Student: What is the target?

Tutor: A malectin domain-containing protein from Gloeocapsopsis dulcis, possibly just one domain of it.

Student: And the site?

Tutor: Exposed strands and nearby loops, which a 94-residue minibinder pairs with. All structures and binding effects here are computed, not measured.

Student: The target sequence is MFSLNLPISTPQSVDVKLHFAELYYGAPGRAAGGAGKRVFDVIAEGQTVLNNFDIFAASGGALQAVVVPIHGIQVNNGTLNLQFKAEQDFASIAAIEVLAAT

The starting binder is QNLKYVIFLPIENYSKKGKSDLTISIDLSNFEKGKPPKVIVLRDGKELKNVAIVLKMYQNGKEDVSEEEYEKALKSAGVKPEDIKAHLKIFKKI

Predicted starting complex, target first:
């Protein structure tokens, strides 16, 4: 019995964790904090997964991480596409964890 | 297979008034071969070079990059000193 190498090197689907932190609004020496100052949508492979997302509101303040898990994103043509569409100020993301799901 | 990669994105997100979009494309064509994904970052359709730091984190619970190595990478990418602490907090939570 020989060991077979699977021909597929691209996962069919992935799970992600989106890591956000508000680094400006409410941060010492920068700007006053508050909801409504940085707001954006997140679209994963054409599907809106966060609508009018506000890091400050979700995390409770500046410099505090908030993590949003998204499961079962289908990967077409070997590329995972994420769009962060601004509603107020700059759309922002600090880190993305990508895990292959079987 | 539960391969895990972390893409750190120390992108400036406070320097201008007005709306600004990000698009992040992650090439997974060699993902299951244990090779780090290639990442393309666009701000308002313009590619930002050298802004993604990609780590192969696990299947086996081992980090390939230390906090010190990450901090050096942040500095080389031009991350402002006042932002480095916040990015290190994110690194520690992963």
């Amino acid at each position: 019995m020989f060991s077979l190498n699977l021909p597929i090197s691209t996962p069919q689907s992935v799970d992600v964790k989106l890591h956000f932190a508000e680094l400006y609004y409410g941060a010492p020496g920068r700007a006053a904090g508050g909801a409504g100052k940085r707001v954006f949508d997140v679209i994963a492979e054409g599907q809106t997964v966060l609508n009018n997302f506000d890091i400050f509101a979700a995390s409770g303040g500046a410099l505090q991480a908030v993590v949003v898990p998204i499961h079962g994103i289908q990967v077409n043509n070997g590329t995972l596409n994420l769009q962060f569409k601004a509603e107020q100020d700059f759309a922002s993301i600090a880190a993305i964890e990508v895990l292959a799901a079987t | 297979q539960n391969l895990k990669y972390v893409i750190f994105l120390p992108i400036e997100n406070y320097s201008k008034k007005g709306k600004s979009d990000l698009t992040i494309s992650i090439d997974l064509s060699n993902f299951e071969k244990g090779k780090p994904p290639k990442v393309i970052v666009l701000r308002d359709g313009k590619e930002l070079k050298n802004v993604a730091i990609v780590l192969k984190m696990y299947q086996n619970g081992k980090e390939d990059v230390s906090e010190e190595e990450y901090e050096k990478a942040l500095k080389s990418a031009g991350v402002k000193p006042e932002d480095i602490k916040a990015h290190l907090k994110i690194f520690k939570k992963i």

Substitutions are always in the binder. Step one puts methionine in place of Ser20, which touches target Phe90, and threonine in place of Leu28, which touches target Pro11 and Val75. What happens?

Tutor: Predicted binding is essentially unchanged, so the start remains the running best. Thr28 loses that packing but adds a hydrogen bond to target Gly78, perhaps compensating.

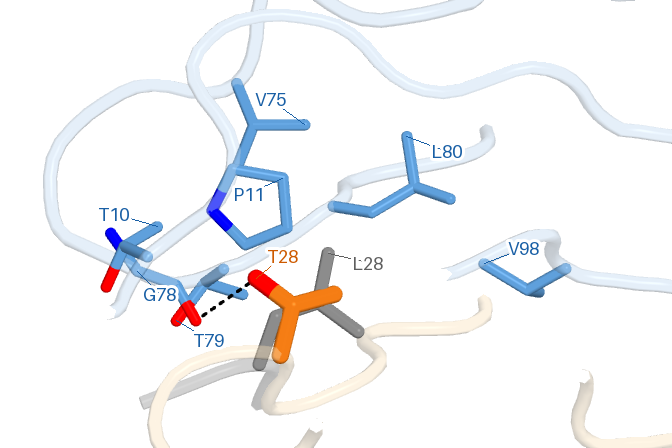
Threonine in place of Leu28 near target Pro11, Val75 and Gly78, with the old side chain gray, the new orange and the target blue. Each close-up shows one of several predicted models, with close polar atoms joined by dashes; the discussion ignores those that don't recur across predictions.

Student: What about leucine in place of Lys16 and tyrosine in place of Arg43, both against target Phe90, plus phenylalanine in place of Ile90, against target His19?

Tutor: Computed binding goes down. The first two still touch target Phe90, while the new phenylalanine leaves His19 for Phe20, Ala21, Ala65 and Ala94. Hydrogen bonds lost to target Asp89 and Ser9 may matter.

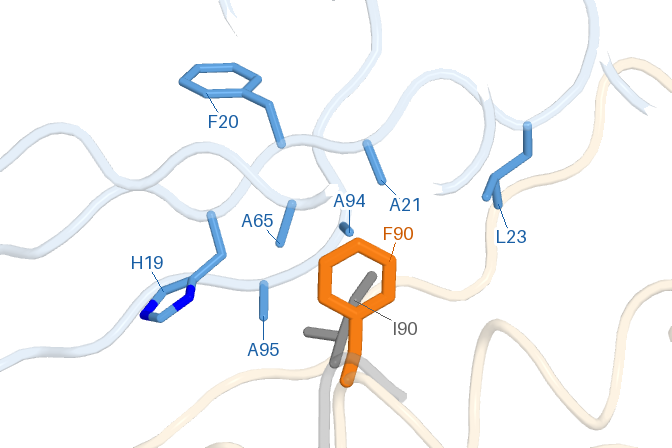
Phenylalanine in place of Ile90 near target His19 and Phe20.

Student: Arginine in place of Tyr14, which touches target Tyr24 and Arg30, and glycine in place of Glu32, which bonds to target Ser9?

Tutor: Predicted affinity holds about level. Arg14 keeps only Tyr24 and Gly32 lets go, suggesting the lost loop contacts are dispensable.

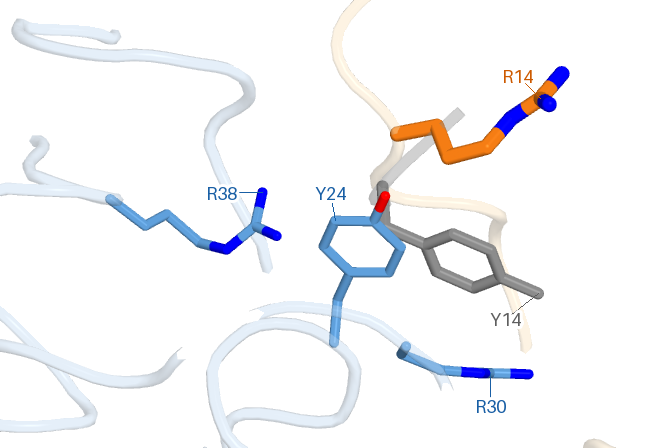
Arginine in place of Tyr14 near target Tyr24 and Arg30.

Student: Then leucine in place of Tyr14, glutamine in place of Ser25, which bonds to target Asn81, and tyrosine in place of Phe31, which lies against target Pro11 and Val98 through Ala100?

Tutor: Predicted binding hardly moves. Leu14 keeps Tyr24, and Gln25 loses the bond. Tyr31 retains most packing and bonds to Ala100, apparently a fair trade.

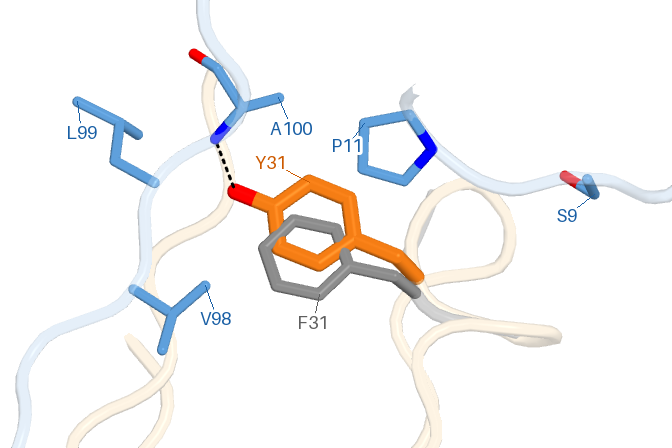
Tyrosine in place of Phe31 near target Pro11 and Ala100.

Student: Valine in place of Ile24, threonine in place of Lys33 and leucine in place of Arg43? They touch target Phe84 and Ile96, Ser9, and Phe90, respectively.

Tutor: The step is computed to be neutral. Thr33 and Leu43 disengage, but Val24, still branched and hydrophobic, keeps both partners, probably preserving what matters.

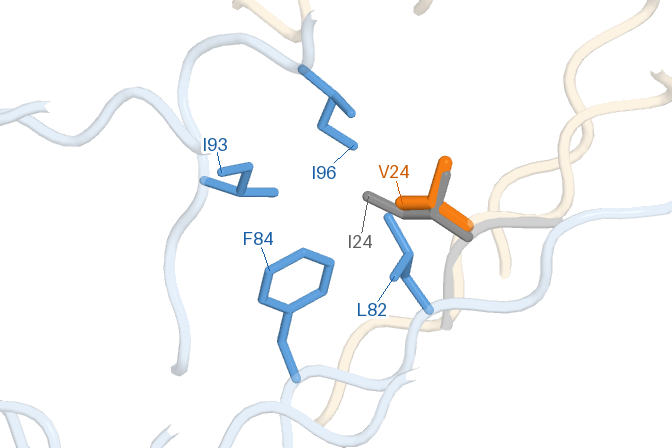
Valine in place of Ile24 near target Phe84 and Ile96.

Student: Lysine in place of Arg43, glutamine in place of Ile90, and lysine in place of Glu82, which forms a salt bridge with target Arg30?

Tutor: This is expected to be a weaker binder. Lys43 loses a hydrogen bond to target Ala91, and Gln90 leaves His19. Lys82 brings positive charge near Arg30, so repulsion plausibly contributes.

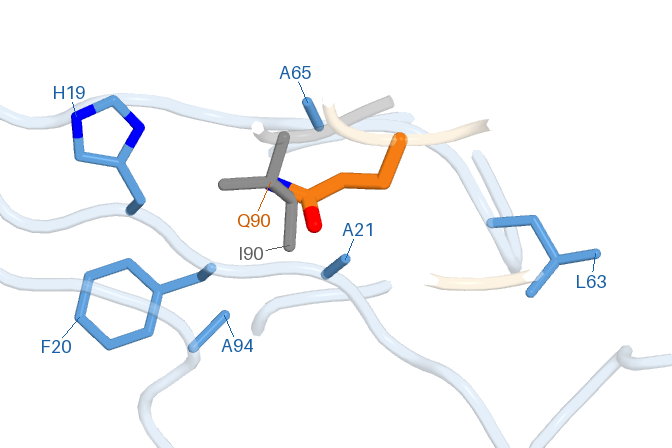
Glutamine in place of Ile90 near target His19, Ala21 and Ala65, with the old binder overlaid on the new pose.

Student: Leucine in place of Phe8, which rests on target Ala95, and serine in place of Lys16, which rests on target Phe90?

Tutor: Predicted binding is improved, and this becomes the running best. Both smaller residues only graze the target, while binder Gln59 reaches target Leu99. The contacts don't clearly explain the gain.

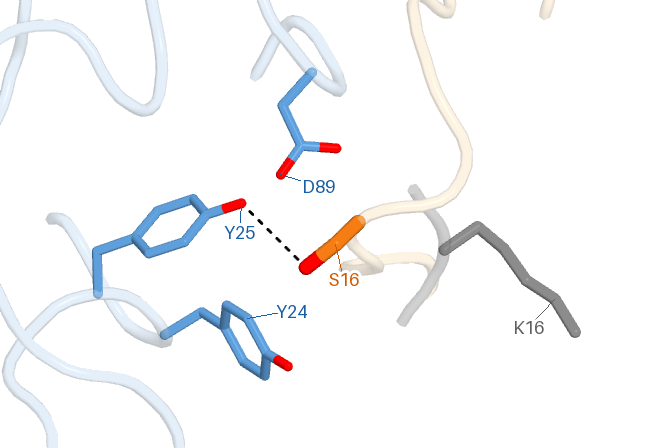
Serine in place of Lys16 near target Tyr24, Tyr25 and Asp89, with the old binder overlaid on the new pose.

Student: Methionine in place of Tyr5, whose backbone pairs with target Val98, and glutamate in place of Asn13, now against target Phe90?

Tutor: Predicted affinity falls. Glu13 keeps its contact, but Met5 pairs with Ile96 instead, and binder Lys4 loses its salt bridge with target Glu97. The strand slips two residues, a likely cost.

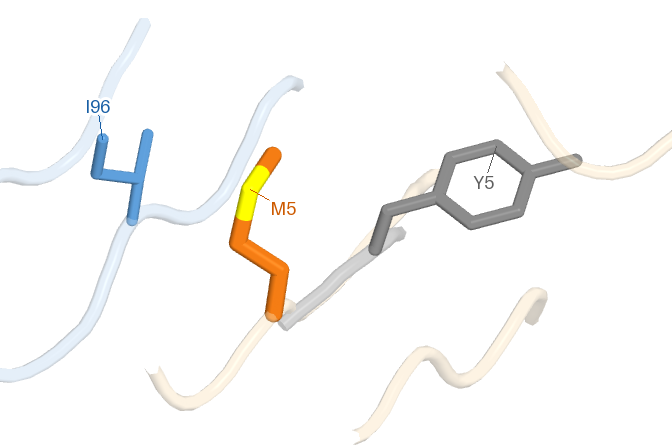
Methionine in place of Tyr5 near target Ile96, with the old binder overlaid on the new pose.

Student: Aspartate in place of Ser15, which brushes target Asp89, and aspartate in place of Ile26, which pairs and packs with target Leu80?

Tutor: Computed binding goes down sharply, and no reliable pose emerges. Burying Asp26's charge among hydrophobic side chains is a plausible cause.

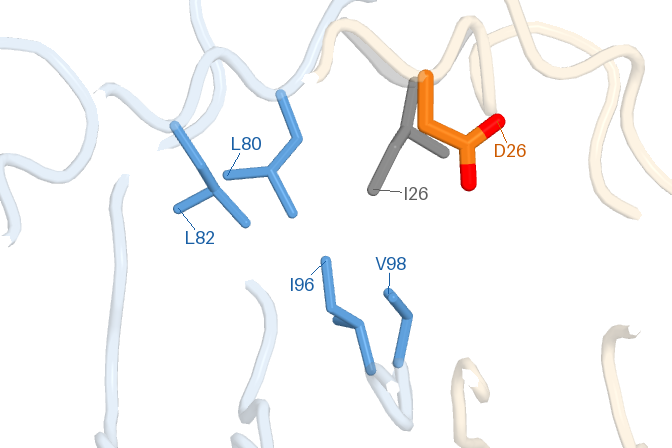
Aspartate in place of Ile26 near target Leu80, Leu82 and Val98, overlaid on the earlier pose.

Student: Glutamine in place of Thr23, which skims target Gln83, tyrosine in place of Ile24, against target Phe84 and Ile96, and leucine in place of Ser29, bonded to target Ser9?

Tutor: Predicted binding is greatly reduced, and the pose is uncertain. Tyrosine may be too bulky where isoleucine and valine fit, though it isn't tested alone.

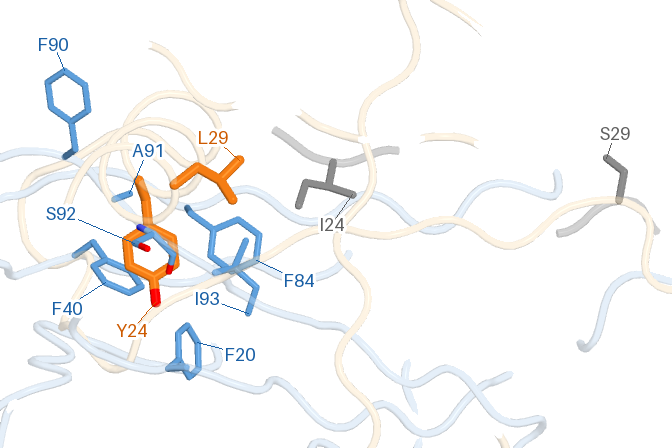
Tyrosine in place of Ile24 and leucine in place of Ser29, with target Phe20, Phe84 and Ile93, overlaid on the earlier pose.

Student: Methionine in place of Tyr5 again, with isoleucine in place of Leu9, which touches target Ile93 and Ile96, and phenylalanine in place of His87, which grazes target Ala94?

Tutor: Predicted affinity rises, making this the running best. Met5 pairs and packs with Val98, Ile9 keeps only its backbone bond to Ala94, and Phe87 rests on Ala94. Strand pairing extends to target Ala100 and Thr102, which may help, but no substitution earns sole credit.

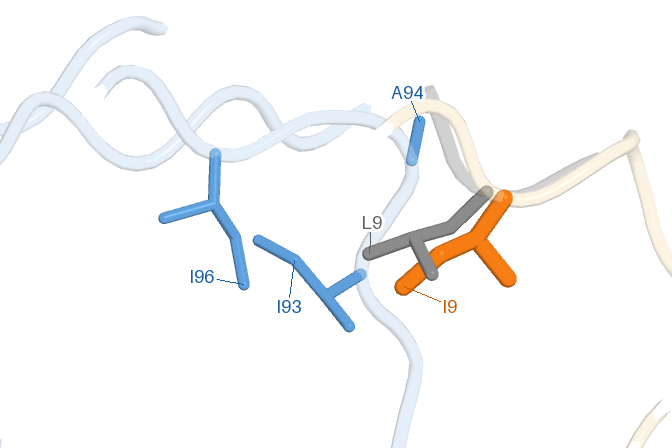
Isoleucine in place of Leu9 near target Ile93, Ala94 and Ile96.

Student: Glutamate in place of Asn13, now against target Arg30, and valine in place of Ile24, against target Phe84 and Ile96?

Tutor: Predicted binding is about unchanged. Glu13 only brushes Arg30, and Val24 loses Phe84 but keeps Ile96 and its backbone pairing, apparently enough.

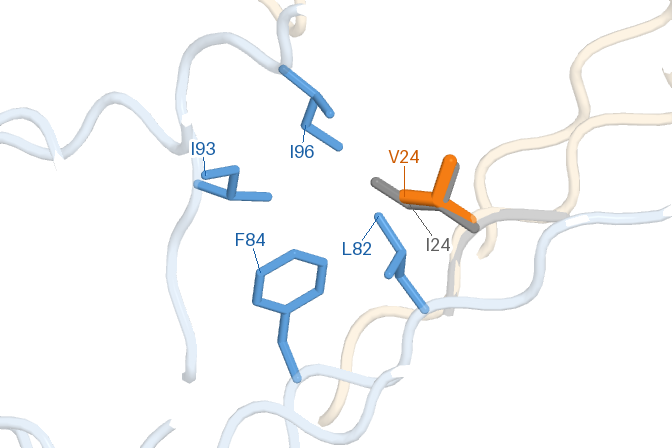
Valine in place of Ile24 near target Leu82, Phe84 and Ile96.

Student: Valine in place of Ile24 again, asparagine in place of Ser25, now just skimming target Asn81, and valine in place of Ala86, which has no steady partner?

Tutor: That is computed to be unfavorable. Val24 again loses Phe84, Asn25 bonds to Asn81, and Val86 meets target Leu23 and Leu63. Lost binder contacts with target Phe2 and Ile8 may outweigh those gains.

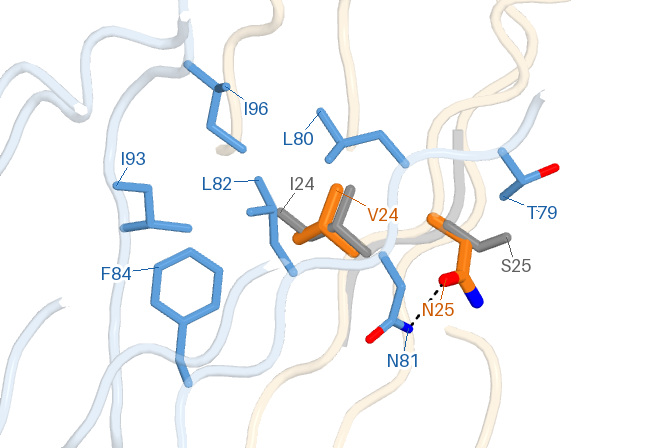
Valine in place of Ile24 and asparagine in place of Ser25 near target Asn81 and Phe84.

Student: Valine in place of Ile24 with serine in place of Lys93, which lightly touches target His19, Val67 and Glu97?

Tutor: Predicted affinity falls steeply. Val24 keeps its partners and Ser93 bonds to His19, but backbone bonds to target Ile8 vanish. Since valine was tolerated before, serine is the likelier cause.

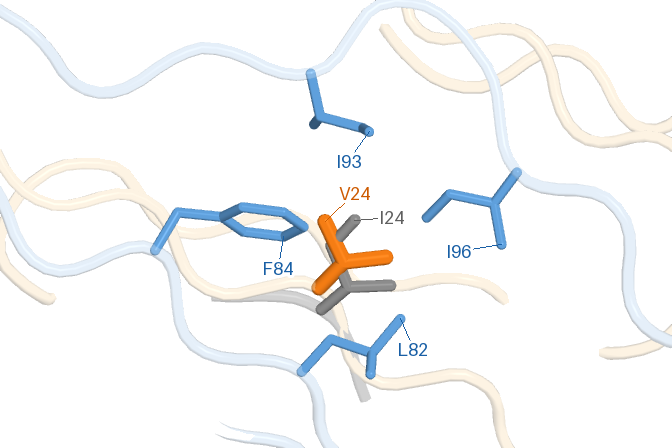
Valine in place of Ile24 near target Phe84, Ile93 and Ile96.

Student: Tryptophan in place of Met5, against target Val98, glutamate in place of the unengaged Ser15, and histidine in place of Ile94, against target His19, Ala95 and Glu97?

Tutor: This is expected to be a much weaker binder. Trp5 keeps only backbone pairing, Glu15 meets target Tyr24, and His94 moves to Ala65 and Val67. Losing the original packing probably contributes.

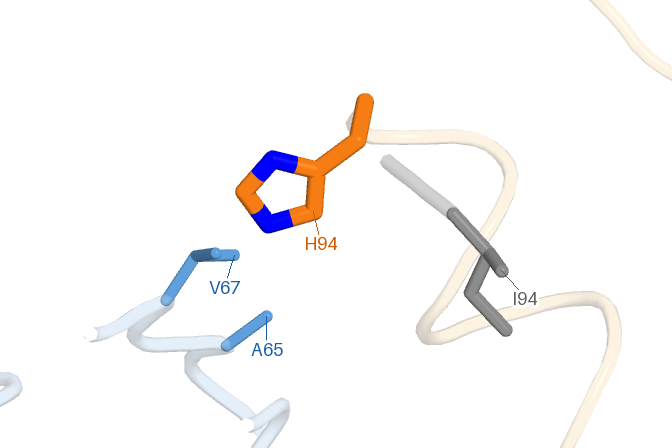
Histidine in place of Ile94 near target Ala65 and Val67, with the old binder overlaid on the new pose.

Student: Glutamate in place of Asn13, by target Arg30, with serine in place of Lys93, by target Glu97?

Tutor: Computed binding goes far down. Both barely reach the target, the pose shifts, and the first strand slips, breaking Lys4's salt bridge. Serine is again the suspect: lysine's length or charge may steady the pose despite its light contacts.

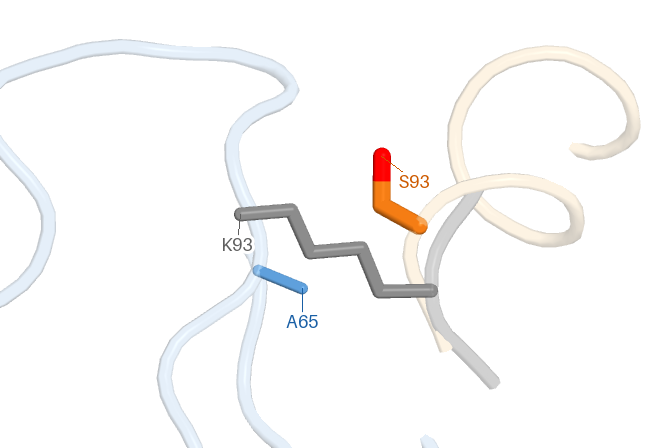
Serine in place of Lys93 near target Ala65, with the old binder overlaid on the new pose.

Student: Glycine in place of Lys17, which grazes target Asp89, plus asparagine in place of Ser25 and valine in place of Ala86 again?

Tutor: Predicted binding is reduced. Gly17 still grazes Asp89, and Asn25 and Val86 make much the same gains as before, while binder Phe31 loses target Ile8. That recurring pair looks costly, though its members aren't separated.

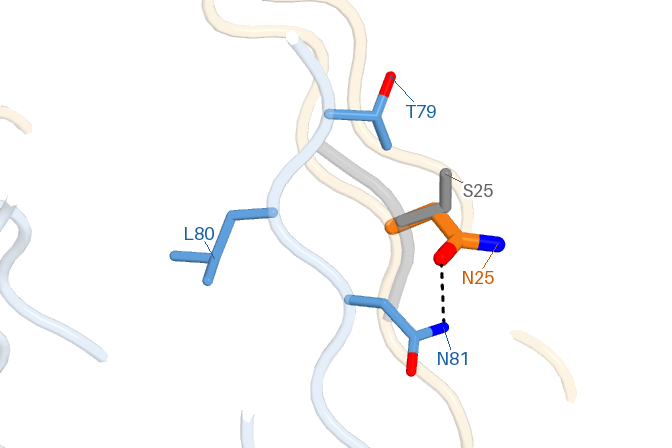
Asparagine in place of Ser25 near target Thr79 and Asn81.

Student: Glutamine in place of Leu3 and of Met5, which pair with target Ala100 and Val98, and tyrosine in place of the unengaged Lys35?

Tutor: Predicted affinity falls. Gln3 loses its pairing, Gln5 loses its packing, and Tyr35 stays unengaged. The bond to target Thr102 also goes, suggesting a fraying strand.

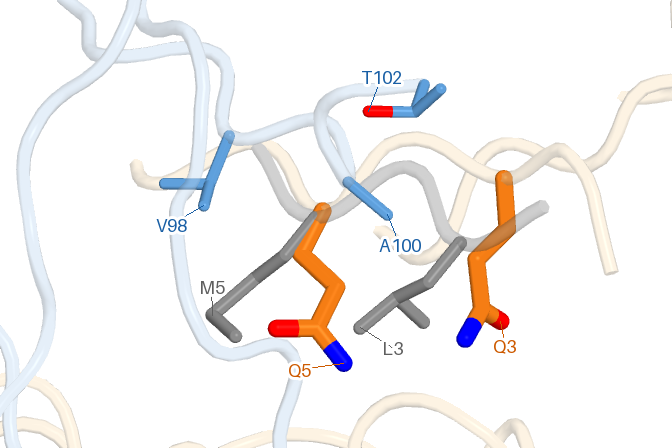
Glutamine in place of Leu3 and Met5 near target Val98, Ala100 and Thr102.

Student: Which design comes out best?

Tutor: The one from step eleven, carrying Met5, Leu8, Ile9, Ser16 and Phe87. It has a confidently modelled interface and is expected to be a far stronger binder than the start.

Its sequence is QNLKMVILIPIENYSSKGKSDLTISIDLSNFEKGKPPKVIVLRDGKELKNVAIVLKMYQNGKEDVSEEEYEKALKSAGVKPEDIKAFLKIFKKI

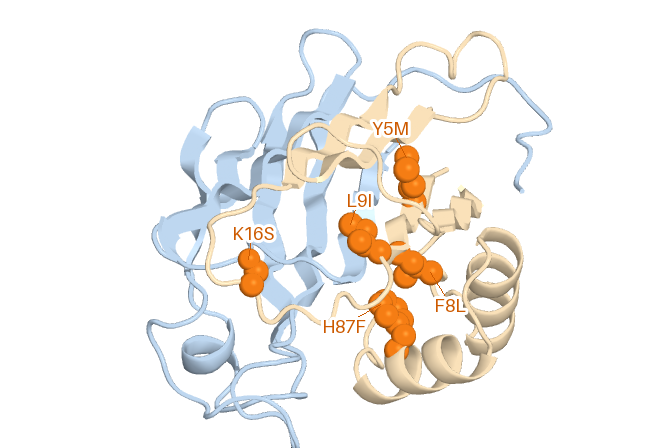
The final complex, with the target pale blue, the binder pale orange and substituted side chains as orange spheres.

Student: So what does this target want?

Tutor: The predictions favor two paired strands: binder residues 1 to 9 along target Thr102 to Ala94, and Leu22, Ile24 and Ile26 along target Phe84, Leu82 and Leu80. They favor compact hydrophobic side chains at binder positions 24 and 26, nonpolar ones at 3, 5, 87, 90 and 94, Lys4 opposite target Glu97, and lysine retained at 93. Binder loop positions 14, 32 and 33 seem forgiving.

Since every step combines substitutions, the cautions are inferences: avoid charge at binder position 26, bulk at 24, positive charge at 82, serine at 93, Asn25 with Val86, and changes that make the first strand slip or fray.